# Mutating a helical minibinder against the DNA polymerase III chi subunit

The surface this binder covers is a helix with polar side chains and an exposed tryptophan, next to loops rich in proline and carrying a phenylalanine. It belongs to the DNA polymerase III chi subunit from Oceanospirillaceae. The binder has 71 residues and lays two helices across the patch.

Target sequence: MSRADYYILADADPDSRELFLCRLCEKILGLGLNIYIHMPSESDAERLDQRLWAFRPDAFVPHVILGDKPSAPIEIGHGEQRPEHREVFINLALSLPEDAFEFQRIVEIVVQDADVLEATRQNYQRCRDRGVELHRTDMR

Starting binder: SMTPGEIEAEIARLKAEQAPLKEGLLQPALPLVVDKTLGPEERAETIRQYGEIHAELVPLVDRLERVEAMR

Predicted structure:
């Protein structure tokens, strides 16, 4: 049975979301879990790939674009391509893909943007309807 | 001002400059976050090496972001 973690941030901006993502990835990797980060588009995935290296000199987030070699424990993708593992799915698209429910853990990072909030409400309800174990961390 | 062709050429150049630096960060990042067997001295040296490469990469990432915004 999958687990879904919803982190609710006080901020509305993409930079705050990406900073939190960076910290969260470090934590998850420390637990020995591999991460797939799902982006809305190829250009968004490429932008995140570049920015994750640059956030902080002490942020150790080994990552690649999904499909690149050598592989890394964090893989960034879009569309329908998926990693070999089914460990952690971090969703940064609006709609949660149906195959995210195949992963052990789903993560959504919720900022105070109207489109994100509406999409989150729908994704959360889909998790409930499927009996996913839901966890909310309110960081506002 | 840059033409569309000049913008794409600069993007390609910046990506090519970043590639070896990103590879140089990937390898030391693994033992820092995944493999916790490093002793304190080895860990400190790995963090130092990572920081040197990171300092070289950051201005290239910043420049690439600005050039991509010109598209």
């Amino acid at each position: 049975m999958s687990r879904a973690d919803y982190y609710i941030l006080a901020d509305a901006d993409p930079d705050s979301r990406e900073l939190f993502l960076c910290r969260l990835c470090e934590k998850i990797l420390g637990l020995g879990l591999n991460i797939y980060i799902h982006m809305p588009s190829e250009s968004d995935a490429e932008r995140l790939d570049q920015r994750l290296w640059a956030f902080r000199p002490d942020a150790f987030v080994p990552h690649v674009i999904l499909g690149d070699k050598p592989s890394a424990p964090i893989e960034i993708g879009h569309g329908e391509q998926r990693p070999e593992h089914r460990e952690v799915f971090i969703n940064l698209a609006l709609s949660l893909p149906e195959d995210a429910f195949e992963f052990q853990r789903i993560v959504e990072i919720v900022v105070q943007d109207a489109d994100v909030l509406e999409a989150t409400r729908q994704n959360y309800q889909r998790c409930r309807d499927r009996g996913v174990e839901l966890h909310r961390t309110d960081m506002r | 001002s840059m033409t569309p062709g000049e913008i794409e050429a600069e993007i390609a150049r910046l990506k090519a400059e970043q590639a070896p630096l990103k590879e140089g960060l990937l390898q030391p990042a693994l033992p820092l976050v995944v493999d916790k067997t490093l002793g304190p001295e080895e860990r400190a040296e790995t963090i130092r090496q990572y920081g040197e490469i990171h300092a070289e990469l950051v201005p290239l990432v910043d420049r690439l972001e600005r050039v991509e915004a010109m598209r």

Binder helix 1 covers target W53, F60 and P62 with aliphatic side chains, while helix 2 adds hydrogen bonds to the target backbone. Every structure and binding effect here is computed, and none is measured. Below, residues belong to the binder unless marked as the target's.

## P to A at position 31, E to Q at 42, I to K at 47

In the starting design, I47 rests against target F60, while P31 and E42 have no lasting target contact. The variant comes out ahead in the prediction and becomes the current lead. K47 still meets target F60, and A29 gains contact with target W53. Removing a proline may steady helix 1, but none of the three mutations is tested alone.

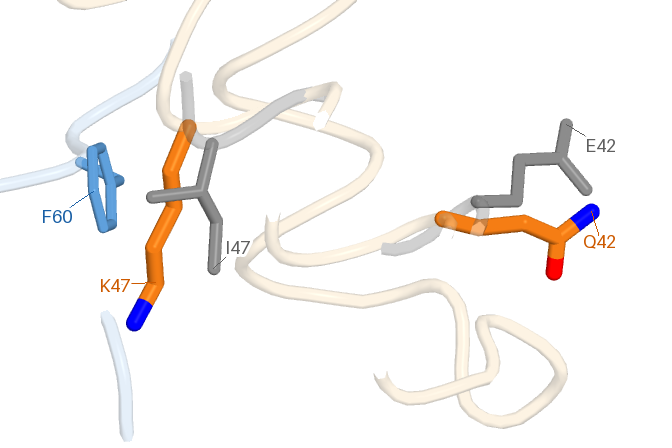
I to K at position 47 and E to Q at 42, with target F60; old side chains are gray, new ones orange and target residues blue. Throughout, dashed lines are the polar contacts of just the one model drawn; only those that persist from model to model count as bonds in the text.

## L to G at position 25, K to M at 47

L25 sits against target W53, and K47 against target F60. This pair is predicted to bind far more weakly, so it is dropped. The model finds no reliable placement for the binder. Glycine both removes a hydrophobic contact and loosens a helix, making it the likelier cause.

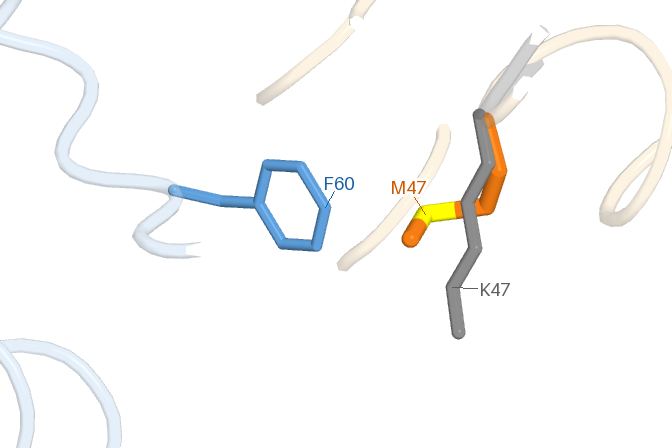
K to M at position 47 near target F60, with the variant overlaid on the current lead's pose.

## Q to R at position 18, L to S at 30

Q18 grazes target Q50, and L30 covers target P62 and P73. Predicted binding is essentially unchanged, and the current lead stays. R18 hydrogen-bonds to target Q50, while S30 keeps only target P62. A polar gain may offset a hydrophobic loss, or neither may matter much.

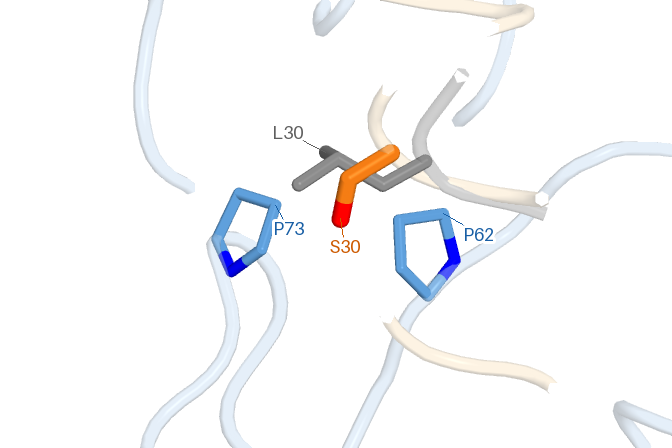
L to S at position 30, beside target P62 and P73.

## G to A at position 24, G to S at 39, K to I at 47

Neither glycine engages the target, while K47 contacts target F60. The variant comes out about level in silico and is not kept. A24 and S39 remain off the interface, and I47 only brushes target F60. Lysine therefore seems dispensable at position 47.

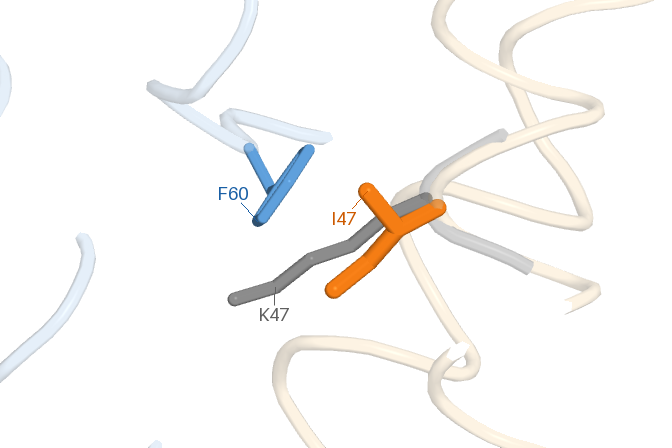
K to I at position 47, next to target F60.

## A to N at position 29, K to S at 36, V to L at 58

A29 nestles against target W53 and P62, K36 skims target G30, and V58 meets target A54. By the model, this variant is much less likely to bind, and it is discarded. No dependable pose emerges. A polar asparagine may fit poorly among hydrophobic rings, though the other mutations could contribute.

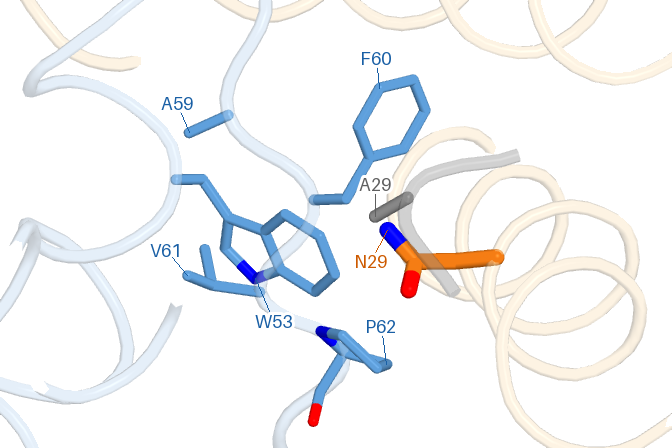
A to N at position 29, among target W53, F60 and P62.

## A to M at position 29, V to M at 33

A29 touches target W53 and P62, and V33 touches target E26, L29 and F60. The double methionine badly underperforms the current lead in silico. M29 additionally reaches target F60 and V61, and M33 adds target P62, but E65 loses its salt bridge to target R51. More contact need not mean a better fit: the longer side chains may disturb how the helices sit.

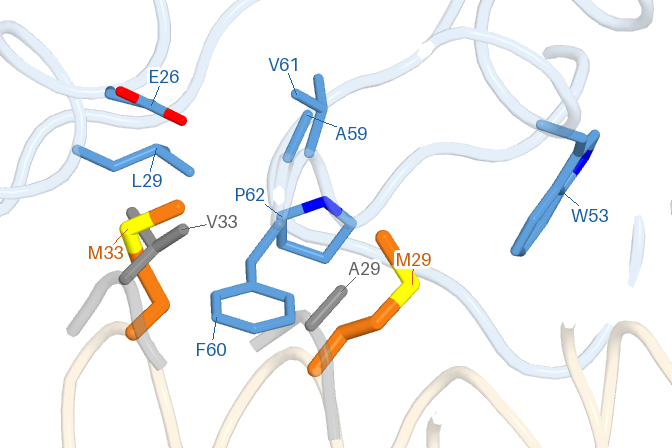
Methionines introduced at positions 29 and 33, with target L29, W53, F60 and P62.

## A to R at position 29, H to A at 54

A29 lies against target W53 and P62. H54 hydrogen-bonds to the backbone of target W53 and touches target A54 and P57. Together the mutations are predicted to impair binding severely and are not kept. Without a trustworthy pose, the cause is uncertain, but a bulky charge in a hydrophobic spot and a missing hydrogen bond are both plausible.

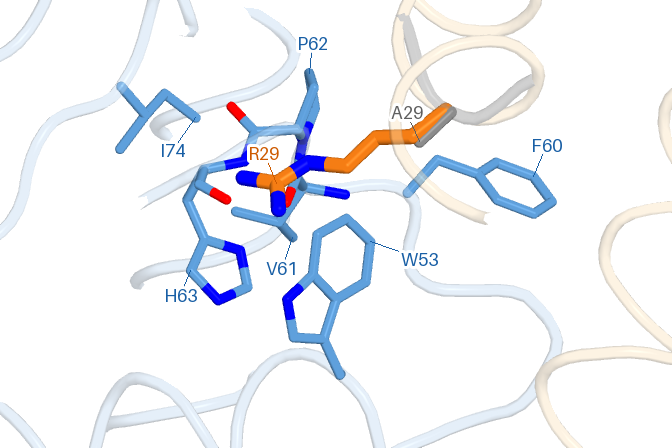
A to R at position 29, overlaid on the current lead's pose near target W53, F60 and P62.

## L to S at position 25, V to R at 34

L25 contacts target W53, and V34 contacts target L29. The variant falls far behind the current lead in the prediction. The binder shifts, with S25 hardly reaching target W53 and R34 only grazing target N34 and P73. The salt bridges from K15 and K22 to target E46 and D49 disappear. As with glycine at position 25, uncovering the tryptophan may be costly.

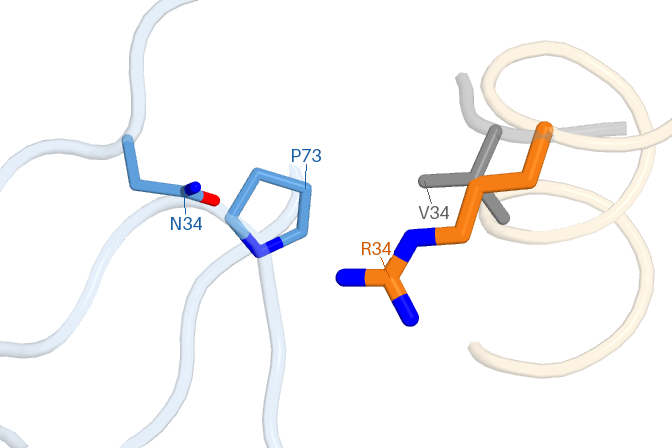
V to R at position 34 near target N34 and P73, with the old binder overlaid on the new pose.

## G to E at position 24, V to F at 34

G24 has no steady partner, and V34 leans on target L29. Predicted binding is much weaker, leaving the current lead in place. E24 stays off the target, while F34 contacts target P73 instead of target L29. These contacts do not explain so large a drop.

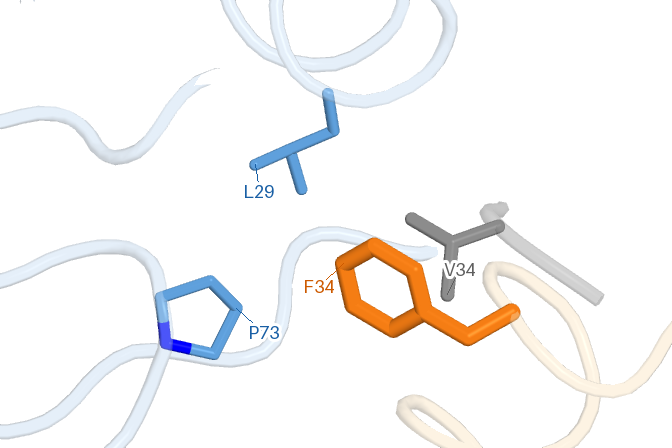
V to F at position 34, with target L29 and P73.

## V to F at position 34, L to Y at 57

V34 again starts against target L29, and L57 lies on target W53. This variant outperforms the current lead in silico and replaces it, carrying both mutations forward. F34 meets target P73. Y57 keeps target W53 and also lies along target Q50, hydrogen-bonding to its backbone.

Tyrosine plausibly suits this spot because it offers both a ring for packing and a hydroxyl for bonding. Since F34 also appears in the previous variant, Y57 is the likelier source of the gain, although neither is tested alone.

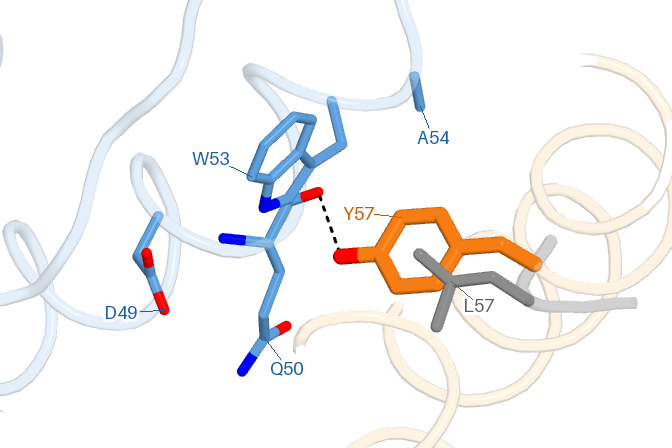
L to Y at position 57, beside target D49, Q50, W53 and A54.

## K to Q at position 15, K to Y at 47

K15 forms a salt bridge with target E46, and K47 rests on target F60. The variant comes out behind in the prediction and is set aside. Y47 retains target F60, but Q15 merely brushes target Q50. Losing the charge pair is a reasonable explanation, though tyrosine may share the blame.

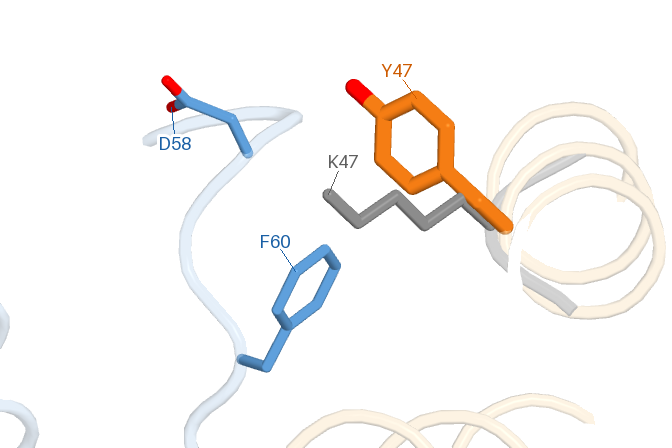
K to Y at position 47, near target D58 and F60.

## G to S at position 39, A to Q at 55

G39 in the loop and A55 in helix 2 make no persistent target contact. The model sees little difference in binding, so the current lead stands. Neither replacement engages the target, which probably explains the tolerance.

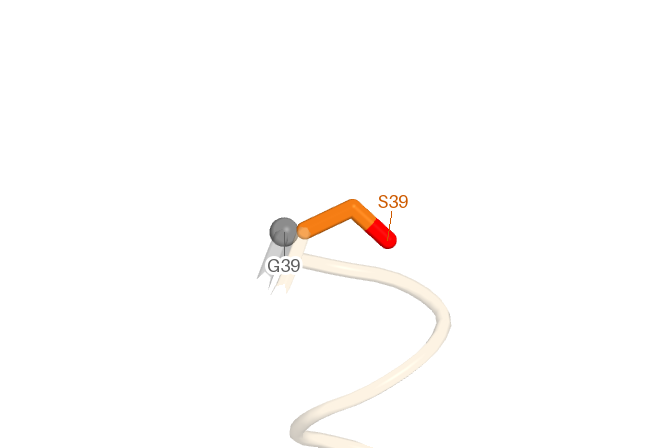
G to S at position 39, with no target residue close enough to draw.

## V to L at position 33, Y to L at 57

V33 touches target L29, F60 and P62, while Y57 engages target Q50 and W53. This combination is predicted to bind much more weakly and is rejected. L33 loses target L29, and L57 loses target Q50, hydrogen bond included. That fits a useful role for Y57, but leucine's shape may also suit position 33 less well than valine's.

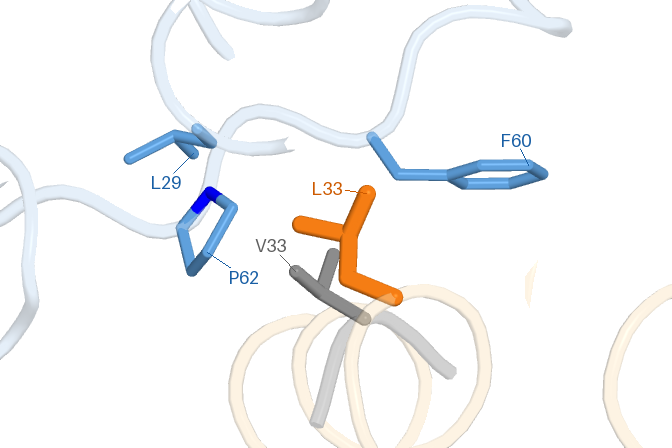
V to L at position 33, among target L29, F60 and P62.

## Y to F at position 50, V to W at 58

Y50 contacts target W53 and F60 and hydrogen-bonds to the backbone of target A59. V58 sits on target A54. In silico, the variant underperforms the current lead by a wide margin. F50 keeps the ring contacts but cannot make the bond, W58 extends to target P57, and the K15 salt bridge is lost. The missing hydroxyl, the added bulk or both could be responsible.

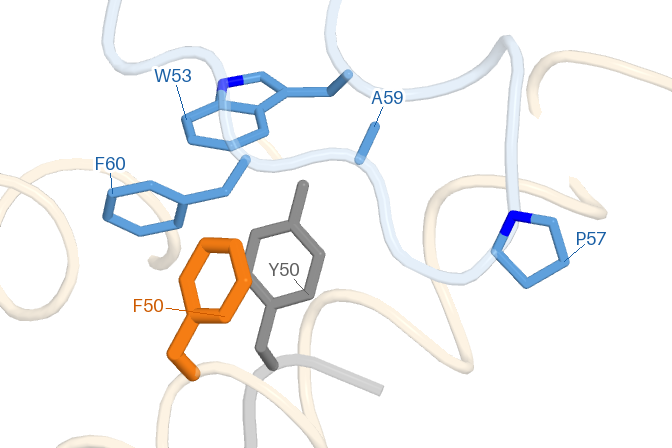
Y to F at position 50, with target W53, P57, A59 and F60.

## A to V at position 29, Y to V at 50, Y to N at 57

All three original residues touch target W53, and the tyrosines bond to the backbone at target A59 and Q50. The model rates this variant far less likely to bind than the current lead. V29 adds target F60, but V50 and N57 make only glancing contacts. Stripping out both rings and their hydrogen bonds probably weakens the hold of helix 2.

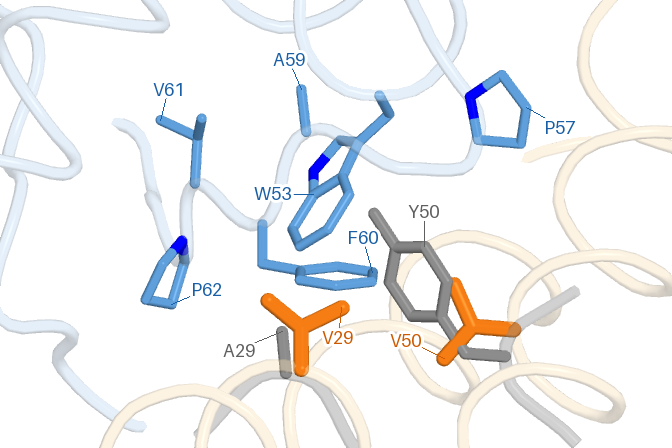
A to V at position 29 and Y to V at 50, with target W53, A59, F60 and P62.

## Y to W at position 50, H to G at 54

Y50 and H54 hydrogen-bond to the backbone at target A59 and W53, respectively. The mutations are predicted to impair binding sharply, and neither is kept. W50 touches target W53, P57 and F60 without the bond, and G54 loses steady contact altogether. A larger ring apparently cannot make up for these losses, and glycine may also destabilize the helix.

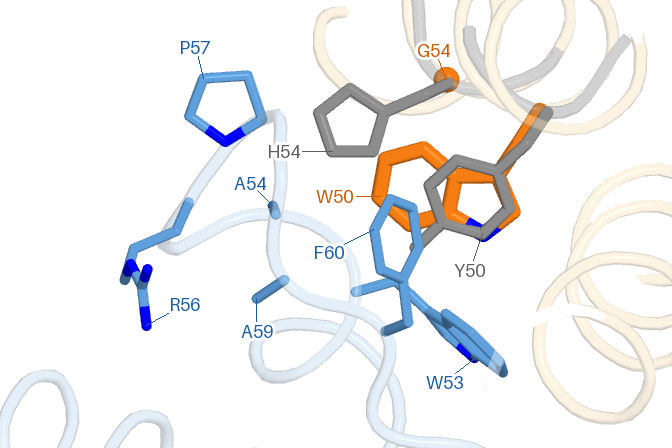
Y to W at position 50 and H to G at 54, with target W53, P57, A59 and F60.

## L to S at position 26, V to F at 33, L to H at 64

L26 spans target W53 and P62, V33 meets target L29, F60 and P62, and L64 skims target Q50. The variant lands far behind the current lead in the prediction. S26 keeps only target W53, F33 contacts target P62 and P73, and H64 remains marginal. A29 and L30 also lose target P62, suggesting that helix 1 sits less snugly.

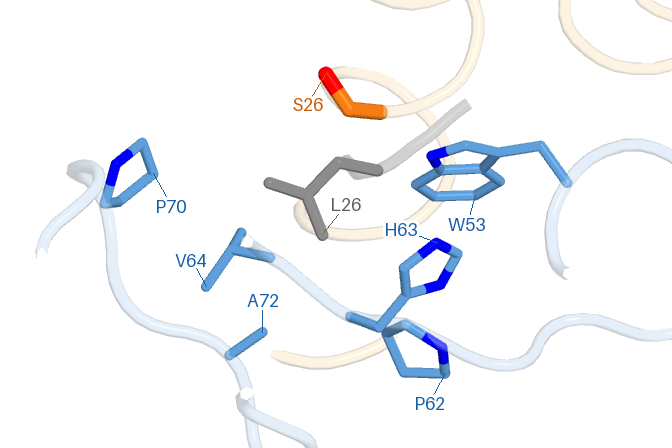
L to S at position 26, near target W53, P62 and V64.

## What the predictions favor for this target

The best design carries P to A at position 31, V to F at 34, E to Q at 42, I to K at 47 and L to Y at 57. It is predicted to bind far more tightly than the start, with a confidently modelled interface.

Final binder: SMTPGEIEAEIARLKAEQAPLKEGLLQPALALVFDKTLGPEQRAETKRQYGEIHAEYVPLVDRLERVEAMR

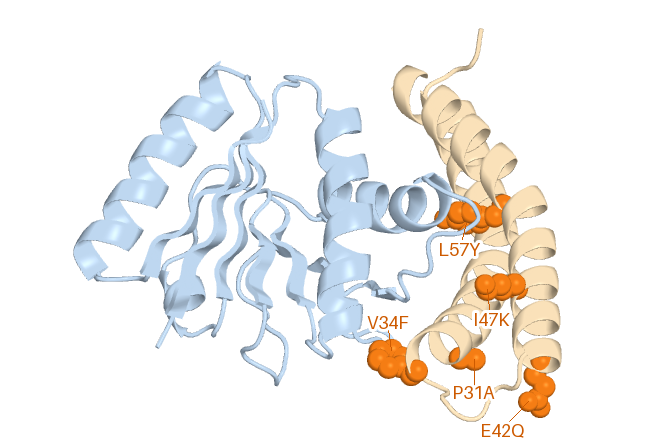
The final complex, with the target pale blue, the binder pale orange and the mutated side chains as orange spheres.

The predictions favor close hydrophobic cover over target W53, F60 and P62. On helix 1, that means leucines at positions 25 and 26, a small alanine at 29 and a compact valine at 33, flanked by L30, L32 and F34. On helix 2, they favor rings that also hydrogen-bond to the target backbone: Y50, H54 and Y57. At the edge, K15, K22 and E65 complement target E46, D49 and R51.

Because mutations come in groups, the evidence on any one position is indirect. Positions 39 and 55 look tolerant. The changes to avoid, by the model, are enlarging positions 29, 33 or 58, trading leucine at 25 or 26 for a small residue, removing the charge at 15, and giving up the hydrogen bonds to the target backbone.